The target is a hemagglutinin/amebocyte aggregation factor-like protein from Spirurina.

Target sequence: MILINERIYWLATFNWILIGVFAICPLSKQIPPPICAFLFDNYECSGSFYMVKENIEEWNIDEIWNNRVTMAILRPDCYLDLYDGSNLTDSHRYLGGDISEGNVYDLSWYSFANRTTSYYCQCSP

Starting minibinder: QFHNGLYDSMSPEEQARFREQYAKYKAEDKDYSPDEFADLFGLNDEEKAVFKKLWDDPSGKNVSPEELAEYESSGKGKMMEYIQLWDELEQQ

All structures and binding changes described here are computed predictions, not experimental observations.

Round 1 tries Asp87→Leu in the binder's fifth helix. In the starting design, which is the current lead, Asp87 rests against target Ser28 and hydrogen-bonds to the backbone of target Lys29. For this variant, we'd expect binding to be far weaker than the lead's. The model cannot place it on the target with confidence, so there are no new contacts to read. Leucine's side chain cannot form the hydrogen bond, which may be an important anchor on this target loop. Asp87 stays.

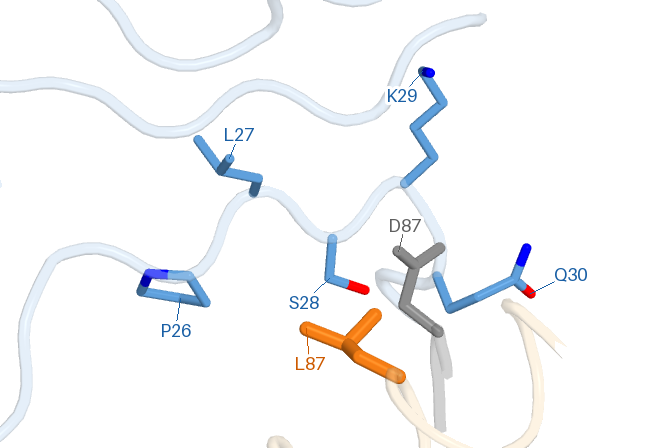
Asp87→Leu overlaid on the earlier pose, with the old side chain in gray, the new one in orange and target residues Pro26 through Gln30 in blue. These views use one predicted model apiece and draw its polar contacts as dashes; the description keeps to bonds found in a majority of the models.

Round 2 tries Gln84→Phe, one turn back along the same helix, where the glutamine only grazes target Pro26 and Ser28. Against the current lead on predicted binding, the advantage goes to the lead by a wide margin. No reliable binding geometry emerges for the variant. Perhaps a rigid aromatic ring needs more room than this position offers, though no contacts are available to confirm it. The swap is dropped.

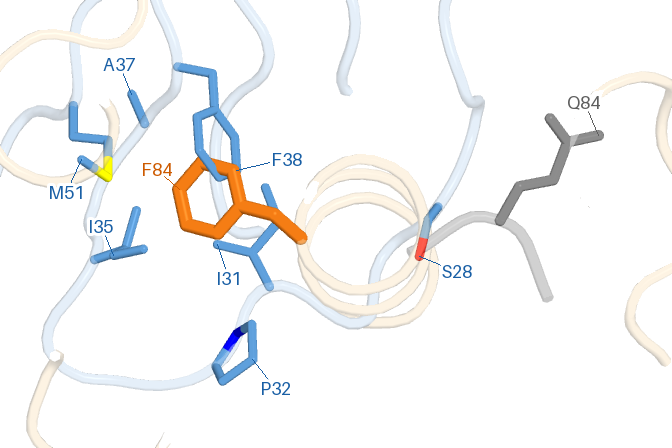
Gln84→Phe overlaid on the earlier pose, near target residues including Ser28, Ile31 and Phe38.

Round 3 tries Glu72→Leu + Met79→Ile, both in helix 5. Glu72 touches and hydrogen-bonds to target Ser48, while Met79 lies against target Phe38 and Phe49. Swapped into the current lead, the pair does not appreciably alter predicted binding. Leu72 still touches the serine, without the hydrogen bond, and Ile79 reaches both rings. Binder Met80 gains target Phe38, while binder Leu54 loses target Phe49. The packing seems to be redistributed with little net effect, and the lead is unchanged.

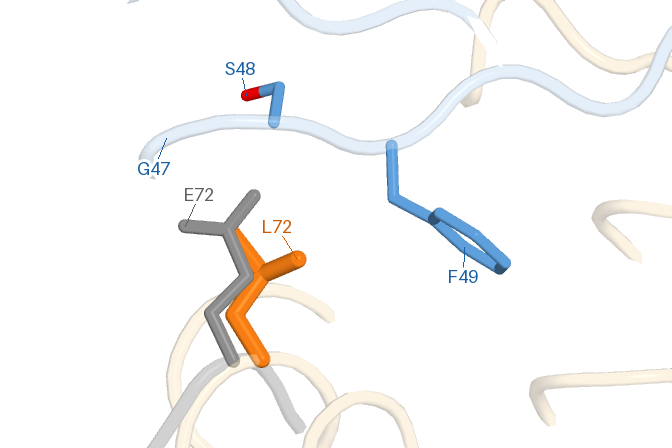
Glu72→Leu beside target Gly47, Ser48 and Phe49.

Round 4 tries Phe37→Leu in helix 3, where the ring covers target Pro32, Pro33, Pro34 and Ile35. The model says this swap strengthens the interface. Leu37 touches only Pro32 and Ile35 of that stretch, but the binder shifts, bringing its Phe41 onto the same pair and its Met80 onto target Phe38. A smaller hydrophobic side chain probably lets its neighbors settle against this proline-rich loop. The Leu37 variant becomes the current lead.

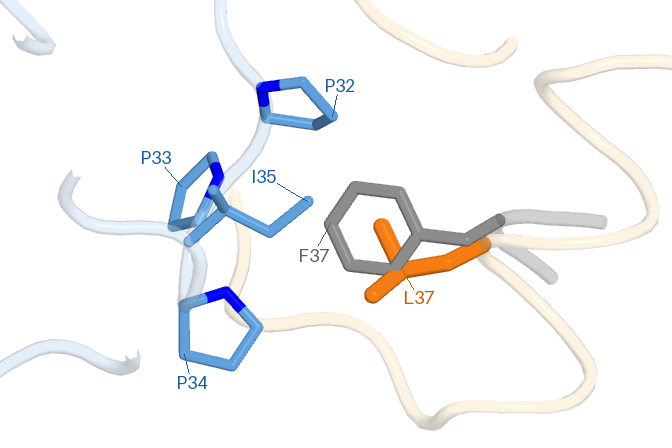
Phe37→Leu against target Pro32, Pro33, Pro34 and Ile35, with the old binder overlaid on the new pose.

Round 5 tries Arg17→Pro + Gly42→Leu, in helix 2 and a loop respectively. Neither original residue has a lasting contact with the target. For this variant, we'd expect binding to be on par with the current lead's. The new side chains also stay off the target, although the pose moves and binder Lys61 adds packing against target Asp62. Proline usually strains a helix, but the pair shows no net cost, possibly because both sites lie outside the contact surface. Neither swap is kept.

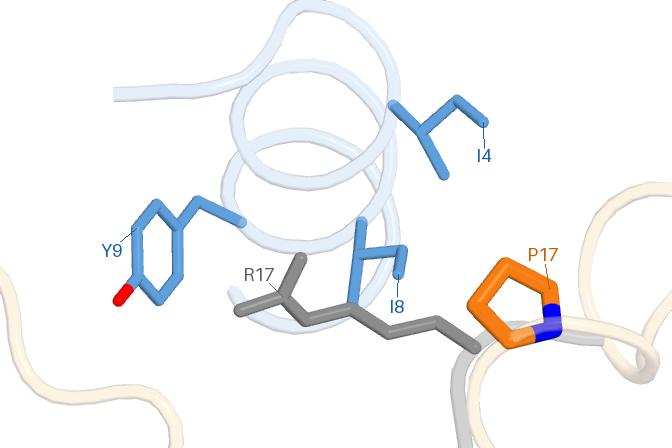
Arg17→Pro with target Ile4, Ile8 and Tyr9.

Round 6 tries Gly5→Pro in helix 1, where the glycine makes no consistent target contact. Comparing predicted binding with the current lead's, the advantage goes to the variant. Pro5 does not engage the target either, but the pose shifts and binder Asp87 now lies against target Gln30. Replacing a flexible glycine with a constrained proline may steady the binder's N-terminal region, an indirect effect that the contacts cannot establish. Pro5 joins Leu37 in the lead.

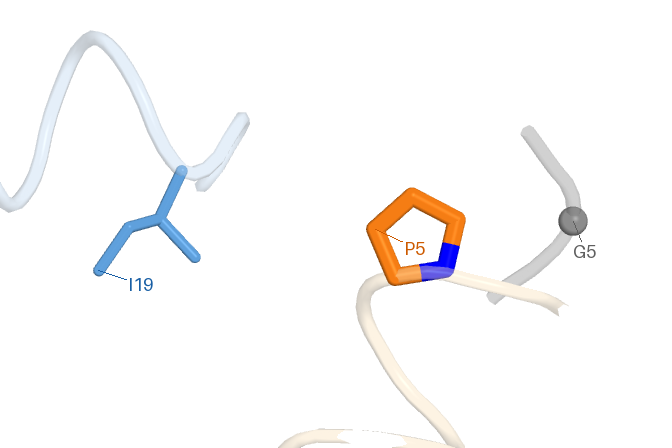
Gly5→Pro with target Ile19, the old binder superposed on the new pose.

Round 7 tries Met80→Arg in helix 5. The methionine sits on a hydrophobic patch formed by target Pro26, Phe38 and Phe40. Swapped into the current lead, arginine severely impairs modelled binding. It keeps target Pro26 and hydrogen-bonds to the backbone of target Cys45, but leaves both rings. Binder Lys76 loses its own bond to that cysteine and its contact with target Phe40, and binder Asp87 comes off target Gln30. A charged group likely suits this patch poorly and may also displace the nearby lysine. Met80 stays.

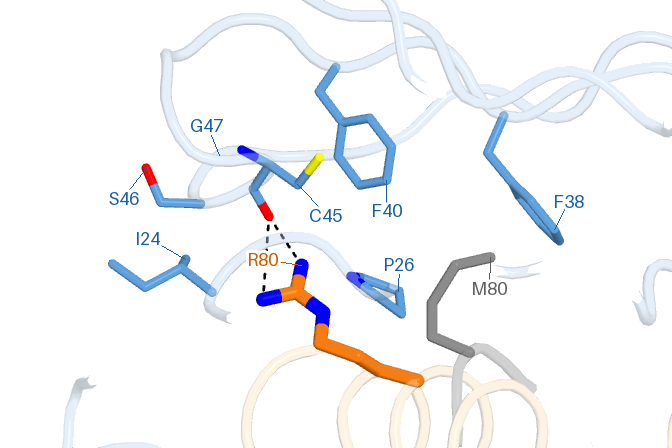
Met80→Arg among target residues including Pro26, Phe38, Phe40 and Cys45.

Round 8 tries Phe41→Thr + Lys61→Arg. Phe41, in helix 3, rests on target Pro32 and Ile35, and Lys61, in a loop, forms a salt bridge with target Asp62. The model says the pair greatly weakens the interface. Thr41 has no steady hold on the target, and Arg61 merely brushes the aspartate. Packing is also lost between binder Leu54, Glu72 and Lys76 and target Phe49, Ser48 and Phe40 respectively, though Lys76 picks up that serine. Losing the hydrophobic cover, the salt bridge or both could explain the drop. Both swaps are discarded.

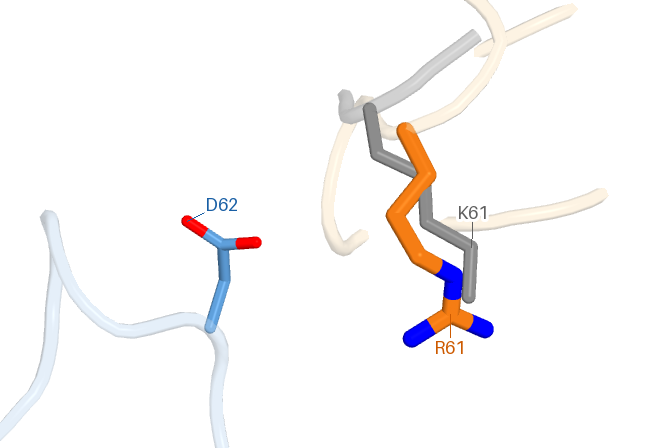
Lys61→Arg beside target Asp62, with the old binder overlaid on the new pose.

Round 9 tries Glu72→Leu alone, replacing the glutamate that touches and hydrogen-bonds to target Ser48. We'd expect this variant to bind about as well as the current lead. Leu72 lies against target Ser48 and Phe49, so added nonpolar contact plausibly makes up for the missing hydrogen bond. The lead keeps Glu72.

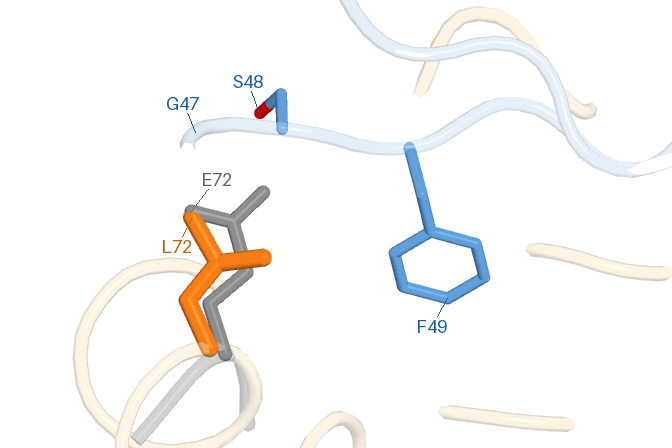
The single Glu72→Leu swap next to target Gly47, Ser48 and Phe49.

Round 10 tries Asp31→Phe in a binder loop. The aspartate touches target Pro34 and sits near the like charge of target Glu54. On predicted binding, the current lead has the advantage over the variant. Phe31 contacts both target residues, but binder Met80 loses target Pro26 and binder Asp87 loses target Gln30. Any relief from charge repulsion seems to be outweighed, perhaps because a bulky ring is a poor partner for glutamate and disturbs the fit elsewhere. Asp31 stays.

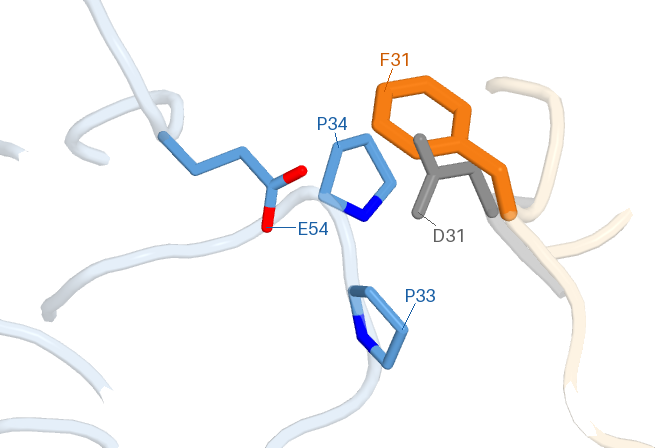
Asp31→Phe with target Pro33, Pro34 and Glu54.

Round 11 tries Pro5→Lys + Lys30→Ile. Pro5 has no stable target contact, and the loop residue Lys30 just skims target Pro33. Put into the current lead, these changes sharply impair predicted binding. Lys5 remains off the target, and Ile30 skims the same proline. Elsewhere, binder Tyr25 loses a hydrogen bond to target Gln30, and binder Asp31 and Trp86 come off target Pro34 and Pro32 respectively. In return, binder Ile83 reaches target Ile31 and binder Glu90 hydrogen-bonds to target Gln30. Giving up the helpful proline may contribute, but the two effects cannot be separated. The lead stands.

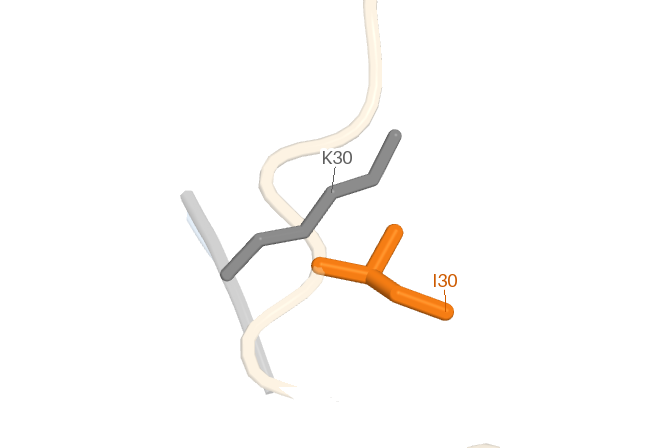
Lys30→Ile with the old binder overlaid on the new pose and no target residue near enough to draw.

Round 12 tries Lys30→Val + Leu40→Tyr. Lys30 lightly touches target Pro33, as Leu40 in helix 3 does target Pro32. The model says the pair leaves the interface much weaker. Val30 stays marginal, while Tyr40 presses on target Pro32 and hydrogen-bonds to the backbone of target Gln30. Binder Tyr25 loses its bond to that glutamine. These contacts hardly explain so large a drop. Both variants with a β-branched residue at binder position 30 lose the Tyr25 bond, hinting at a distorted loop, but each carries a second swap. Neither change is kept.

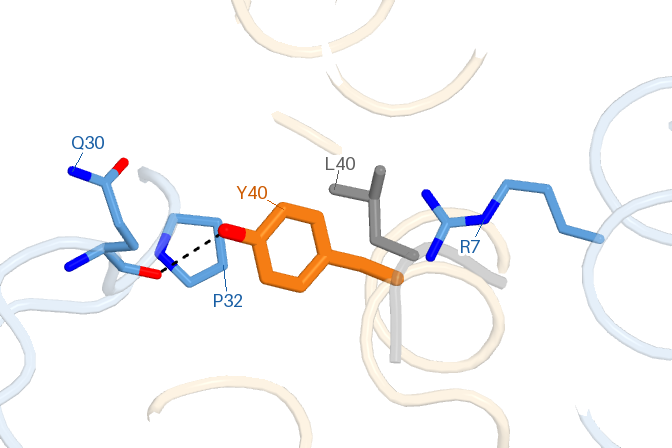
Leu40→Tyr with target Arg7, Gln30 and Pro32, the old binder superposed on the new pose.

Round 13 tries Trp55→Leu + Ile83→Phe. Trp55, in helix 4, spans target Pro34, Ile35, Met51 and Lys53, with a backbone hydrogen bond to the lysine. Ile83, in helix 5, touches target Ser28 and makes a backbone hydrogen bond to it. For this variant, we'd expect weaker binding than the current lead's. Both bonds survive, and Phe83 adds target Pro26, Gln30, Ile31 and Phe38, but Leu55 falls short of target Pro34 and Ile35. Binder Leu54, Met80 and Asp87 also lose target Phe49, Phe38 and Gln30 respectively. The cause could be the missing tryptophan ring, crowding by Phe83, or both. The pair is dropped.

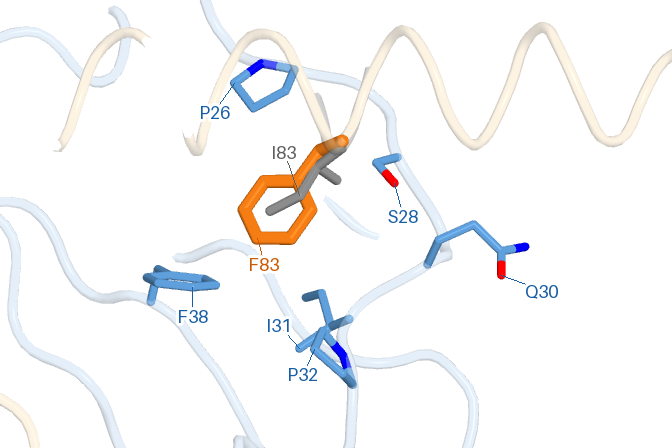
Ile83→Phe among target Pro26, Ser28, Gln30, Ile31, Pro32 and Phe38.

Round 14 tries Glu72→Ser, again replacing the binder's packing and hydrogen-bonding partner for target Ser48. In computed binding, the advantage lies with the current lead. Ser72 makes no persistent target contact. Since leucine is tolerated here and serine is less so, reach probably matters more than polarity. Glu72 stays.

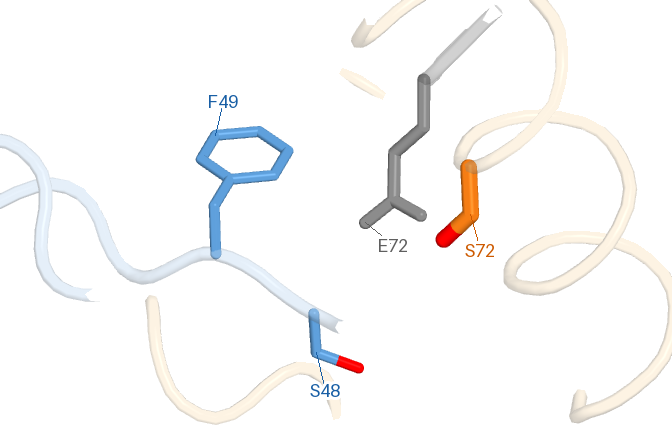
Glu72→Ser with target Ser48 and Phe49.

Round 15 tries Ser59→Phe in a binder loop, where the serine sits against target Asp62 and makes a backbone hydrogen bond to target Trp65. Swapped into the current lead, phenylalanine impairs predicted binding. The ring contacts target Tyr50, Ile61, Asp62 and Trp65, but the hydrogen bond disappears, and binder Leu54 and Tyr71 both leave target Phe49. The extra bulk may lever the neighboring surface away. Ser59 stays.

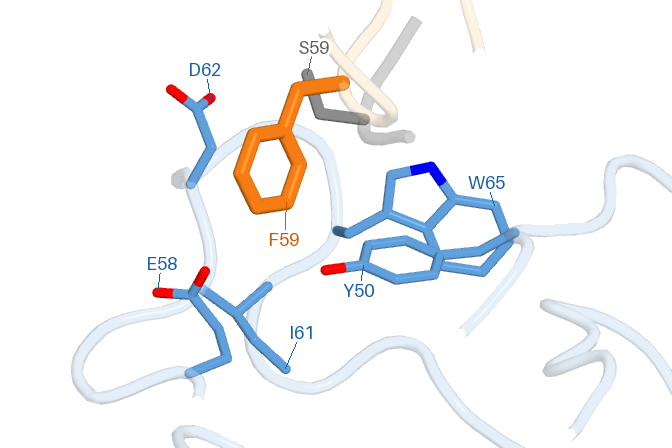
Ser59→Phe near target Tyr50, Glu58, Ile61, Asp62 and Trp65.

Round 16 tries Asp29→Pro + Glu81→Met, in a loop and helix 5 respectively. Neither acidic residue is in steady contact with the target. The model says the pair strengthens the interface. The replacements also stay clear of the target, so contacts do not explain the gain. A stiffer loop, a more stable helix or less negative charge could each contribute, and neither swap can be credited alone. Both are carried forward.

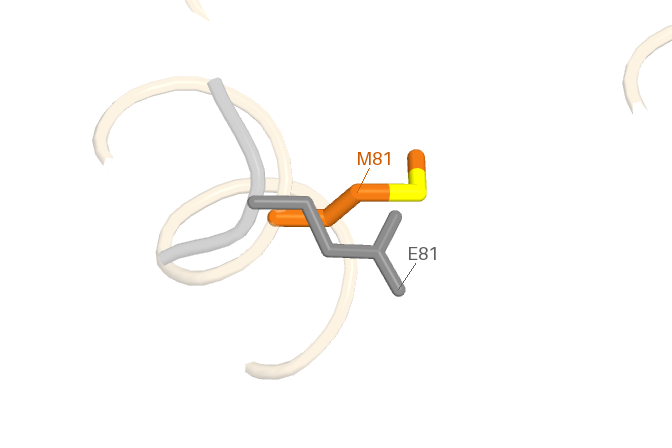
Glu81→Met, with no target residue close enough to show.

The best design overall carries Gly5→Pro + Asp29→Pro + Phe37→Leu + Glu81→Met. It is predicted to bind far better than the starting design, with a confidently modelled interface.

Final sequence: QFHNPLYDSMSPEEQARFREQYAKYKAEPKDYSPDELADLFGLNDEEKAVFKKLWDDPSGKNVSPEELAEYESSGKGKMMMYIQLWDELEQQ

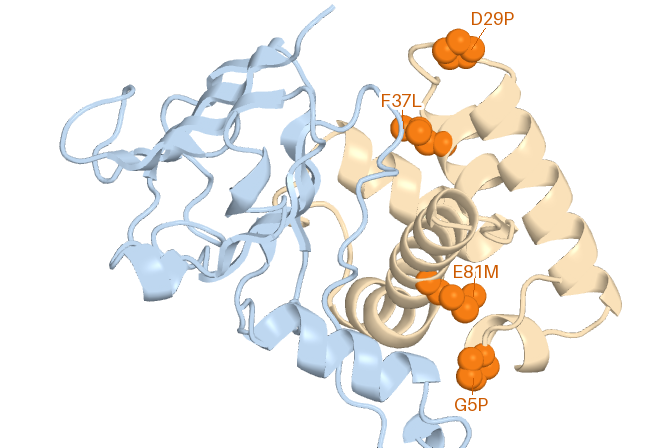
The final complex, with the target in pale blue, the binder in pale orange and the side chains that differ from the start as orange spheres.

The predictions favor a binder that covers two hydrophobic areas of this target with well-fitted side chains. Along the target loop from Pro32 to Ile35, they prefer leucine to phenylalanine at binder position 37, surrounded by the binder's aromatic Tyr25, Tyr32, Phe41 and Trp55. The case for keeping the last two large rests on paired swaps. Over target Phe38, Phe40 and Phe49, they favor nonpolar packing from binder Leu54, Tyr71, Met79 and Met80, with binder Lys76 free to reach the target backbone. Binder position 72 appears to need enough length to touch target Ser48, which glutamate and leucine both supply.

Around these areas, the favored design keeps its polar links: binder Tyr25, Ser59, Lys61 and Asp87 to target Gln30, Trp65, Asp62 and Lys29 respectively. Away from the interface, the predictions favor binder Pro5, and Pro29 together with Met81. They argue against arginine at binder position 80, leucine at 87 and phenylalanine at 31, 59 or 84, and suggest caution with β-branched residues at 30. In these models, a larger side chain that gains contacts of its own often costs the binder contacts elsewhere.